# An antibody Fv against a Prevotellaceae helicase associated domain

## The target and its site

The target is a helicase associated domain-containing protein from Prevotellaceae, of which the sequence used here may be a single domain. The site is largely helical and rich in glutamate, and it includes a short loop between helices.

Target sequence: MTQDERWVVKWREVMDFMTVNKRRPSKFVDEERGMRNWWKHQQKLFNAGELKEERVEMFNQLLELGERYKHINQWM

Starting antibody Fv: VH: EVQLVESGGGVVQPGGSLRLSCAVSGFTFSTYSDHWVRQAPGKGLDWVSLIEASRGKTYYADSVKGRFTISRDSSKNSLYLQMNSLRTEDTALYYCAKRVLKPTGILRRLSWIWGQGTMVTVSS VL: DIQMTQSPSSLSASVGDRVTITCRASQSVVFALNWYQQKPGKAPKLLIYVASRLQSGVPSRFSGSGSGTDFTLTISSLQPEDFATYYCQQSFSDPRTFGPGTKVDIK

Backbone model:
Amino acid sequence: MTQDERWVVKWREVMDFMTVNKRRPSKFVDEERGMRNWWKHQQKLFNAGELKEERVEMFNQLLELGERYKHINQWM
Amino acid sequence: EVQLVESGGGVVQPGGSLRLSCAVSGFTFSTYSDHWVRQAPGKGLDWVSLIEASRGKTYYADSVKGRFTISRDSSKNSLYLQMNSLRTEDTALYYCAKRVLKPTGILRRLSWIWGQGTMVTVSS
Amino acid sequence: DIQMTQSPSSLSASVGDRVTITCRASQSVVFALNWYQQKPGKAPKLLIYVASRLQSGVPSRFSGSGSGTDFTLTISSLQPEDFATYYCQQSFSDPRTFGPGTKVDIK
């Protein structure tokens, strides 16, 4: 599996997680930590302008969905 | 508005060299990448090369690797394509294109700015 | 390199017609597929990116669909300004590659 294919698989995993669970992946849940750490790493690249060009719009879609569920992930 | 102006095209014999330039005028958003795209007369589009803004990494189509070099001069706000060992199949209109990033809240929108092209003719 | 094909190579249509253009990649590009419009003597214009996202300022009569190897550009009601050549382009892997183009002419 190529690096580009692996990226898309992980992106899909995170998108599906949020679509099903109506919240962002949490660093406090073991099964979700991988998705959250992947997101944090991609966000760093995105902010630095280092994310691969074709991934930028895919990451925009992820950010839009994440904004929809932003407050659900917050601790009460 | 923003304009990209290509120059340096011309007629050259096979085996010759040309250096294309692309000058940017006007204000533009942050550059994500700069590209050269060519189109032979009556034919389709052919991607040639790109250079990333952040780290300066370059990429080339297999048909031009080892013969063409893309470069950028930030002080002159200019993009270049050094073309060596030219072949008749390199005959084309050469466009420069800039992929620009427009911040939109938490998002980053990408768009294109294209030049009008400069003609390169490689013939005996 | 990923080879791109388009079908048809050309078509004739009337204003108001629904037009469908297909694009096929030699291997999966997932959804890293763009559509460009080009008129004679002009630079290409991006219409659709990531298979289905409409570029800002592009009329809603344009739409894209597909993933993997098979993609479609649809113009729901052809307008006089839509007579042009349409190219697909994969941006999944370098070198990026264009399809050969589909020319849409006035009937």

All structures and outcomes are computed, so each ranking reflects a predicted interface and never a laboratory measurement. Residues are numbered sequentially along each chain, not by an antibody scheme. H: marks the binder's heavy chain and L: its light chain, while unprefixed residues belong to the target. Each variant is made from, and compared with, the baseline, which is the best design so far.

At the start, CDR-H3 lies along the helix running from E53 to E67, and H:Y32 sits beside the loop from G49 to K52. H:R99 and L:R96 form salt bridges with E53, and the light chain extends to D4, E5 and V8 near the target's N-terminus.

## CDR-H3 and the flanking contacts

H:L110->V ranks worse than the baseline. The leucine, in CDR-H3, packs against V56, whereas the valine variant cannot be placed on the target with confidence. Both side chains are hydrophobic, but valine is a carbon shorter and branches next to the backbone, so it may fall short of V56.

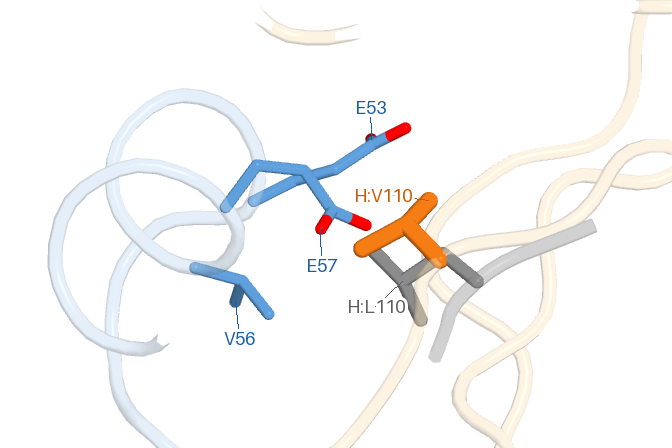
H:L110->V beside E53, V56 and E57, with the old side chain in gray, the new one in orange and target residues in blue. In every panel, a dashed line is a polar contact in that particular model; some don't hold up in repeat predictions, and the text doesn't count them.

The pair H:L110->V/L:Y49->L also ranks worse. Besides shortening the partner of V56, it replaces a framework tyrosine that rests against E57, and the predicted binding mode is again uncertain. Leucine offers a glutamate nothing polar, but the valine is unfavorable by itself, so no separate cost can be assigned to L:L49.

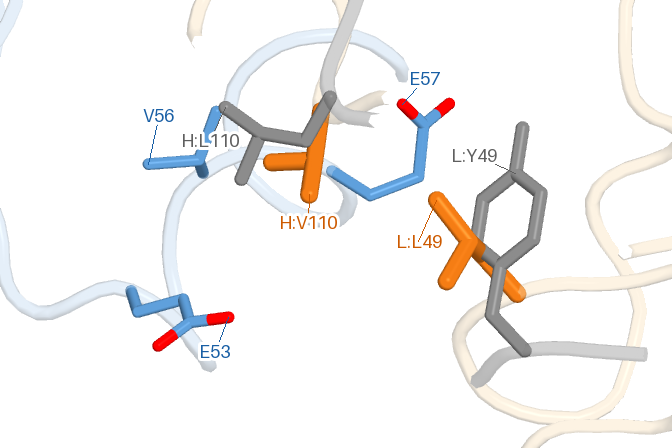
H:L110->V/L:Y49->L, shown with E53, V56 and E57.

With H:R108->T/H:R109->K/L:Y49->I, the design ranks far worse. In the baseline, H:R108 packs against F46 and N47 while its backbone hydrogen-bonds to N60, and H:R109 forms salt bridges with E57 and E64. No reliable arrangement emerges for the variant. Threonine is much shorter than arginine, lysine keeps the charge but loses the broad guanidinium group, and isoleucine removes the ring beside E57. Any of these could contribute.

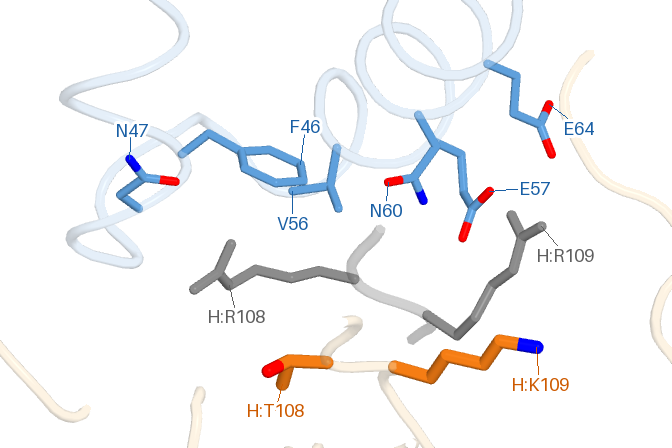
H:R108->T/H:R109->K laid onto the earlier design's pose, with F46, N47, V56, E57, N60 and E64.

H:Y32->R, in CDR-H1, ranks worse. The tyrosine lies against G49, E53 and V56 and hydrogen-bonds to the backbone of L51, while the arginine variant's position is left in doubt. A positive charge might seem suited to the neighborhood of E53, but a flexible chain probably replaces a flat ring poorly here.

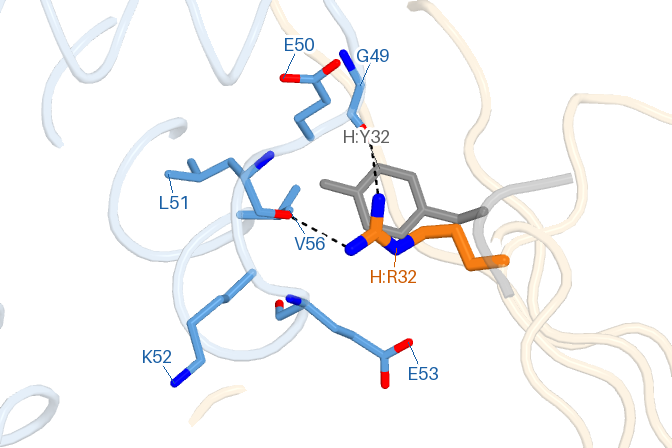
H:Y32->R among target residues G49 to E53 and V56.

On its own, H:R108->V ranks far worse, and the prediction no longer settles on a complex. Valine retains the backbone atoms that could bond to N60, so the likelier loss is the long side chain reaching F46 and N47. Its branching near the backbone may also disturb the shape of CDR-H3.

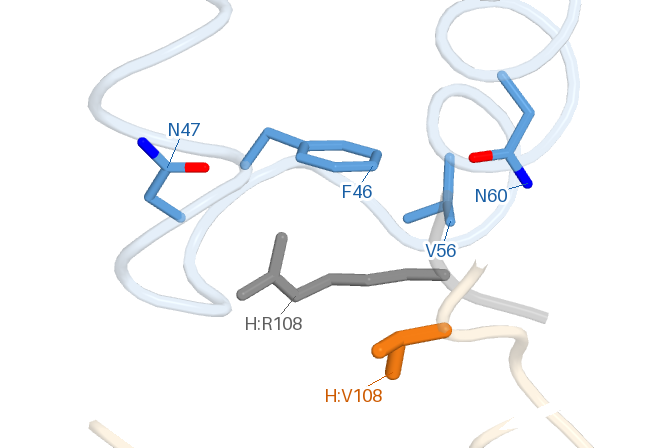
H:R108->V superimposed on the earlier design's pose, near F46, N47, V56 and N60.

The variant H:R109->N/L:V30->E ranks worse. The original residues bridge to E57 and E64 and pack against V8, respectively, and the new contacts cannot be read with confidence. Neutral asparagine cannot form salt bridges, and the glutamate puts a negative charge by a hydrophobic residue, not far from D4 and E5. Both are plausible liabilities that this variant does not separate.

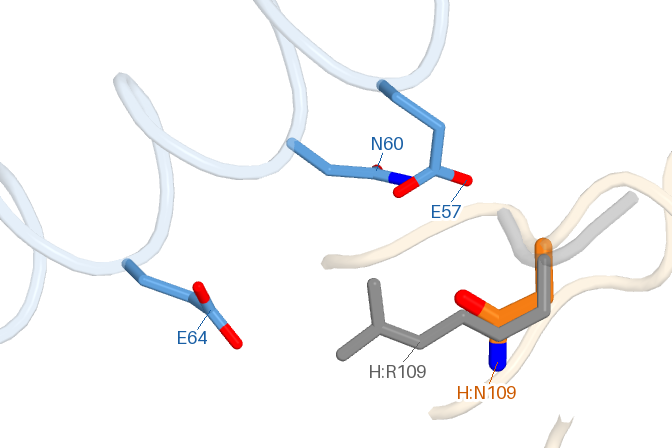
H:R109->N, with E57, N60 and E64.

## CDR-H1, CDR-H2 and the target's loop

H:Y32->L ranks worse and yields no dependable model of the complex. Leucine stays hydrophobic but has neither the ring nor the hydroxyl of the tyrosine that contacts G49, L51, E53 and V56. Taken with the arginine result, this suggests that general bulk or hydrophobicity is insufficient.

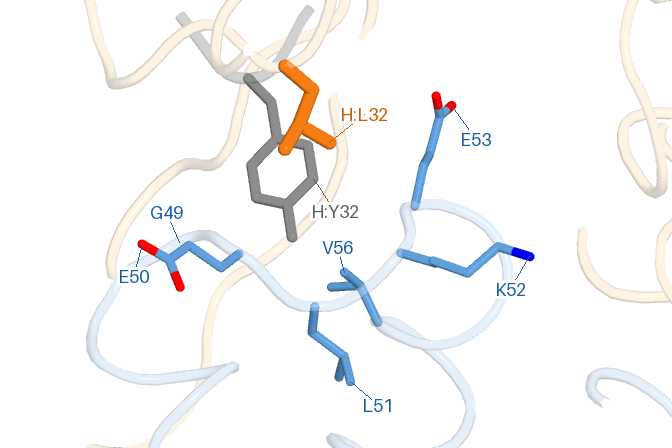
H:Y32->L next to G49 through E53 and V56.

In CDR-H2, H:R55->F ranks worse. The arginine only grazes E50, yet with phenylalanine the Fv's placement becomes uncertain. So marginal a contact hardly explains the result, although losing a positive charge near an acidic loop may matter.

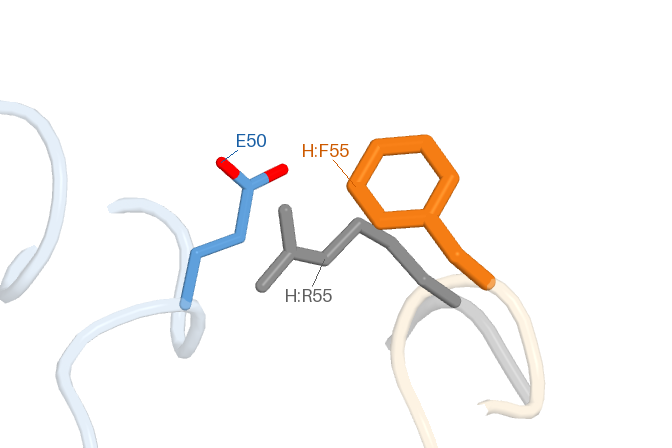
H:R55->F overlaid on the earlier design's pose, with E50.

H:E52->R ranks better and becomes the baseline. The glutamate, also in CDR-H2, has no consistent target contact, whereas the arginine brushes G49, E50, L51 and K52. Elsewhere, H:S33 loses its hydrogen bond to E53. The new contacts are light, so the gain may come mainly from charge reversal, which replaces likely repulsion from nearby glutamates with attraction.

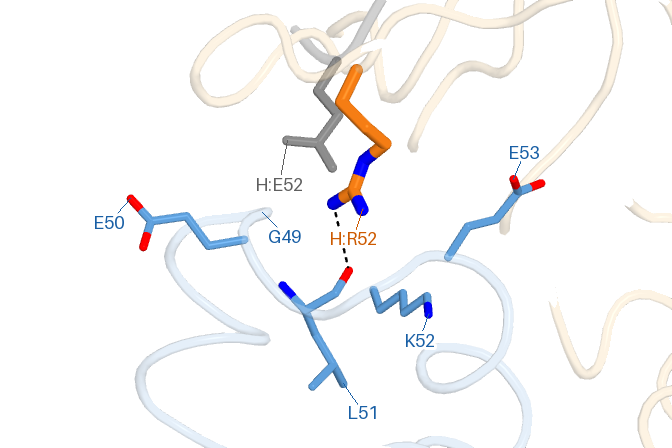
H:E52->R and the target segment from G49 to E53.

Against this baseline, H:Y32->L/H:P103->R/L:A32->L ranks far worse, with no trustworthy placement of the Fv. Neither H:P103 in CDR-H3 nor L:A32 in CDR-L1 touches the target steadily beforehand. The clearest loss is therefore the tyrosine's packing and its hydrogen bond to L51, though the other substitutions could act indirectly.

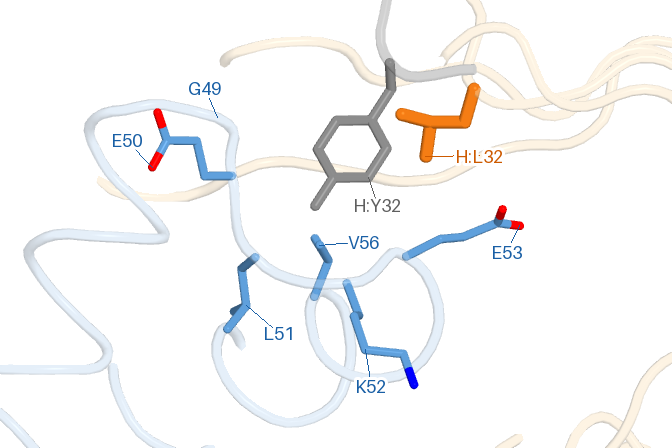
H:Y32->L, drawn with G49, E50, L51, K52, E53 and V56.

H:Y32->L alone, now in the presence of H:R52, likewise ranks far worse. The tyrosine's contacts with the loop, E53 and V56 again give way to an unresolved binding mode. This substitution is thus sufficient for a large drop, and the preceding variant says little about its two companions.

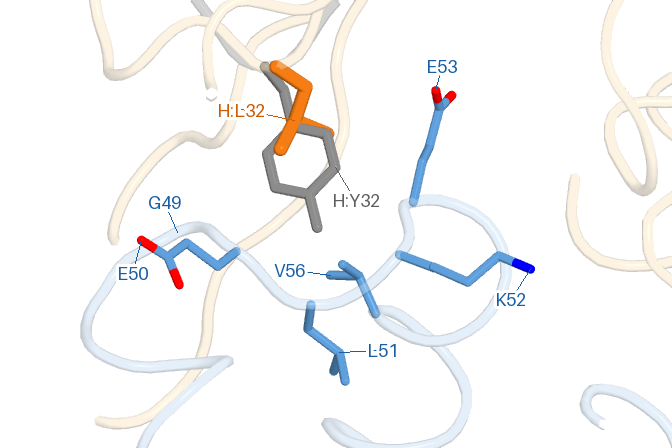
H:Y32->L in the region of G49 to E53 and V56.

## The light-chain contacts and CDR-H3

The combination H:Y32->F/L:Y49->R/L:F92->M ranks better, and all three substitutions are carried forward. H:F32 keeps the packing on E53 and V56 while giving up the contact with G49 and the hydrogen bond to L51. L:R49 packs against E57 as the tyrosine does and adds a salt bridge to it. In CDR-L3, L:M92 takes over the phenylalanine's contact with D4. Meanwhile, H:R109 loses its bridge to E57, and H:R108 gains a hydrogen bond to the backbone of N47.

The new charge pair is an attractive explanation, but no substitution is isolated. The variant does show that a better-ranked design can do without the hydroxyl of H:Y32, which points to the ring as the important feature.

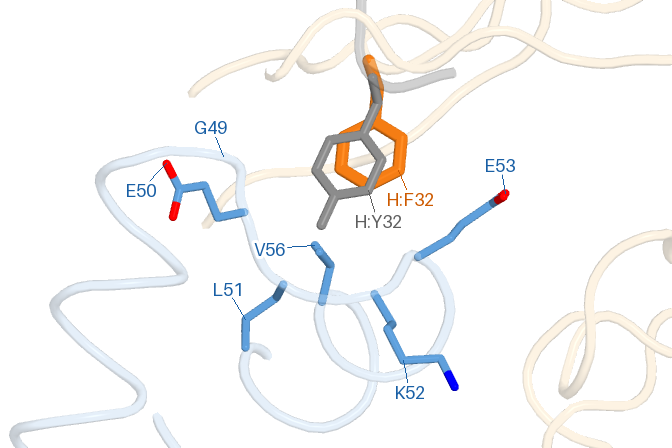
H:Y32->F alongside G49 to E53 and V56.

H:R108->W/L:R53->N/L:S91->N ranks far worse. It alters the packing of H:R108 on F46 and N47, the contact and hydrogen bond of L:R53 with Q61, and the hydrogen bond from L:S91 to E54. The resulting model is too uncertain to show what replaces them. Rigid tryptophan may fit poorly where arginine can bend, and the variant sheds two positive charges facing an acidic site, but the cost cannot be apportioned.

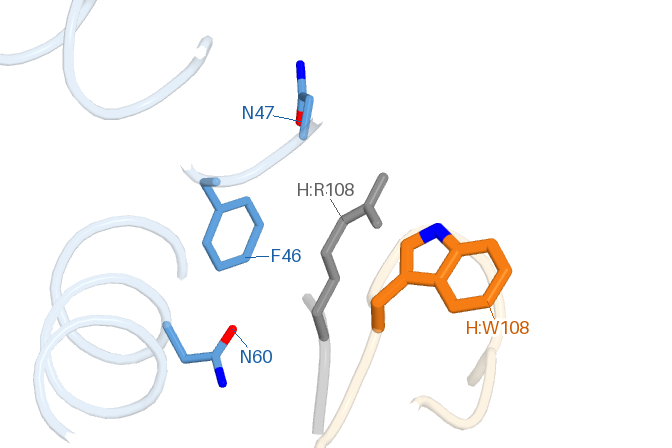
H:R108->W placed on the earlier design's pose, with F46, N47 and N60.

The CDR-H3 pair H:P103->R/H:T104->V ranks better and joins the baseline. Neither position contacts the target consistently before or after, and H:R108 loses its hydrogen bond to the N47 backbone. The contacts do not account for the gain. An altered loop conformation or a longer-range benefit of added positive charge is possible.

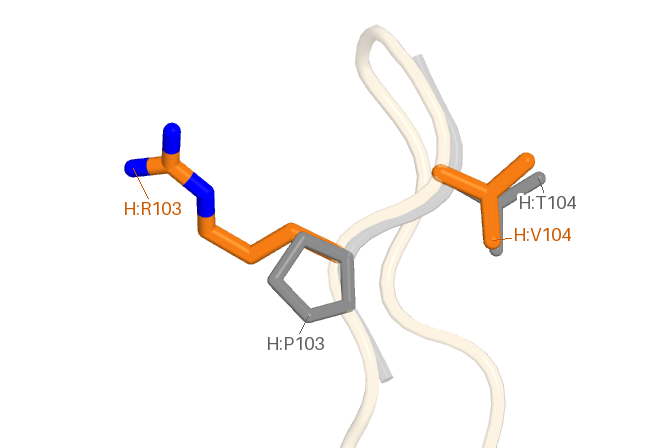
H:P103->R/H:T104->V, with no target residue close enough to be drawn.

## The surface around E53 and Q61

H:F32->L ranks far worse. The leucine still packs against E53 but no longer against V56. The hydrogen bonds that H:R52 makes in this baseline to the backbones of G49 and L51 disappear, as does a salt bridge from H:R55 to E50. New packing of H:L110 on E53 and L:F31 on M58 does not compensate. The ring therefore appears both to cover V56 and to help hold CDR-H2 against the target's loop.

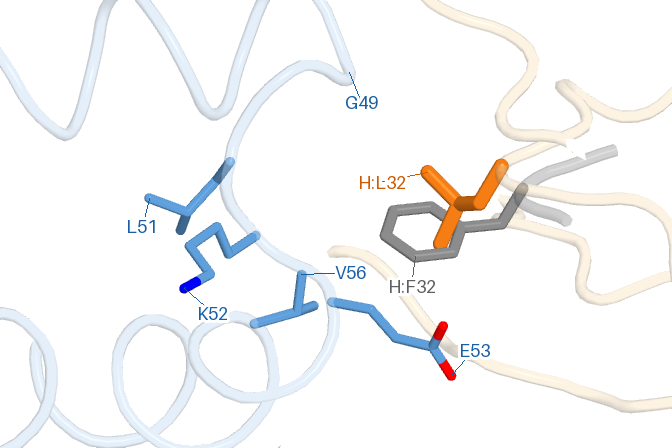
H:F32->L with G49, L51, K52, E53 and V56.

H:F32->L/L:A32->L ranks far worse as well. L:A32 packs against E54 in this baseline, whereas the larger leucine meets M58. H:R52 gains a salt bridge with E54, and H:L110 and L:F31 add the same packing as before. However, the contact of heavy-chain position 32 with V56 and the CDR-H2 bonds to G49, E50 and L51 are again lost. Additional contacts elsewhere do not seem to replace those organized around the ring.

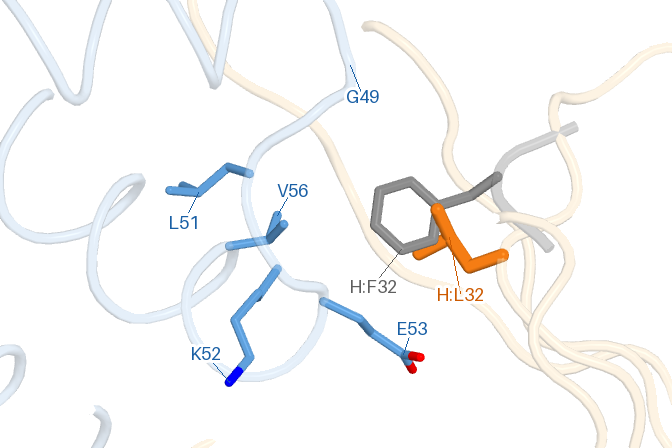
H:F32->L, seen against G49, L51 to E53, and V56.

L:R53->K, in CDR-L2, ranks about the same, and the baseline is retained. Here the arginine packs against Q61 and forms a salt bridge with E64, while the lysine only skims Q61. That particular bridge seems dispensable, perhaps because the positive charge remains and H:R109 also pairs with E64.

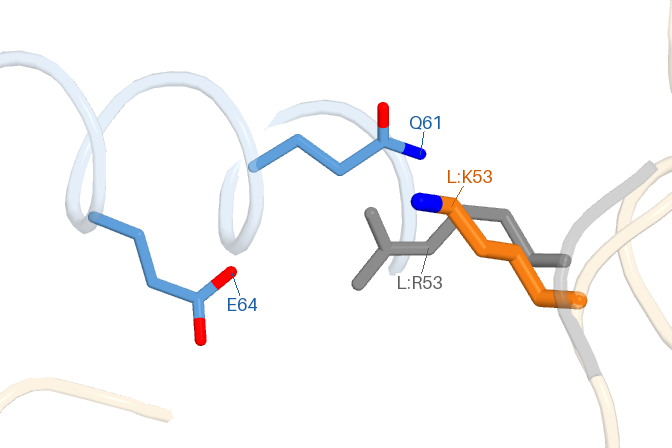
L:R53->K near Q61 and E64.

## The resulting interface

The best design carries H:Y32->F/H:E52->R/H:P103->R/H:T104->V/L:Y49->R/L:F92->M. It ranks far better than the starting Fv and its interface is predicted with confidence, although whether it really binds is unknown.

Final sequence: VH: EVQLVESGGGVVQPGGSLRLSCAVSGFTFSTFSDHWVRQAPGKGLDWVSLIRASRGKTYYADSVKGRFTISRDSSKNSLYLQMNSLRTEDTALYYCAKRVLKRVGILRRLSWIWGQGTMVTVSS VL: DIQMTQSPSSLSASVGDRVTITCRASQSVVFALNWYQQKPGKAPKLLIRVASRLQSGVPSRFSGSGSGTDFTLTISSLQPEDFATYYCQQSMSDPRTFGPGTKVDIK

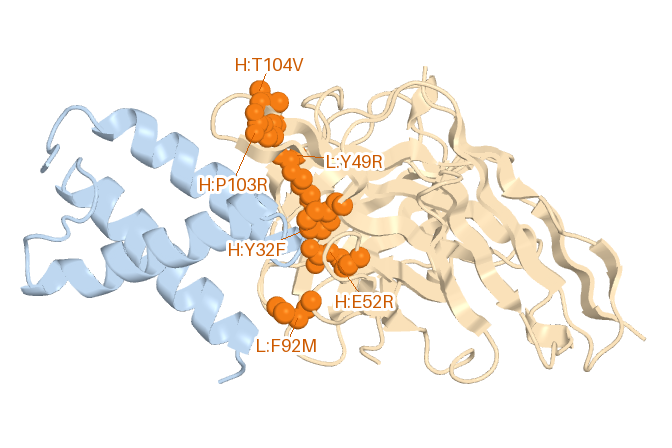
The whole final complex, with the target in pale blue, the binder in pale orange and the side chains that differ from the start as orange spheres.

## What the target wants from a binder

The predictions favor a positively charged surface around a few well-fitted hydrophobic side chains. The best-supported requirements are an aromatic ring at heavy-chain position 32 over E53 and V56, the reach of H:L110 to V56, and the long side chain of H:R108 at F46 and N47. Arginines are also favored in CDR-H2, where H:R52 bonds to the backbone of G49 and L51 and H:R55 pairs with E50.

Along the acidic helix, the modelled interface pairs H:R99 and L:R96 with E53, L:R49 with E57, and H:R109 and L:R53 with E64, although lysine serves about equally well in place of L:R53. H:I106 and H:L107 cover L63 and its neighbors, L:S91 hydrogen-bonds to E54, and L:V30, L:F31 and L:M92 meet V8, R12 and D4. Most of these positions are not tested individually, and the benefit of H:R103 with H:V104 remains unexplained.

On the heavy chain, the predictions argue against leucine or arginine at position 32, valine at 108 or 110, glutamate at 52 and phenylalanine at 55. Positive charge is favored facing the target's glutamates, provided that it does not displace the ring over E53 and V56.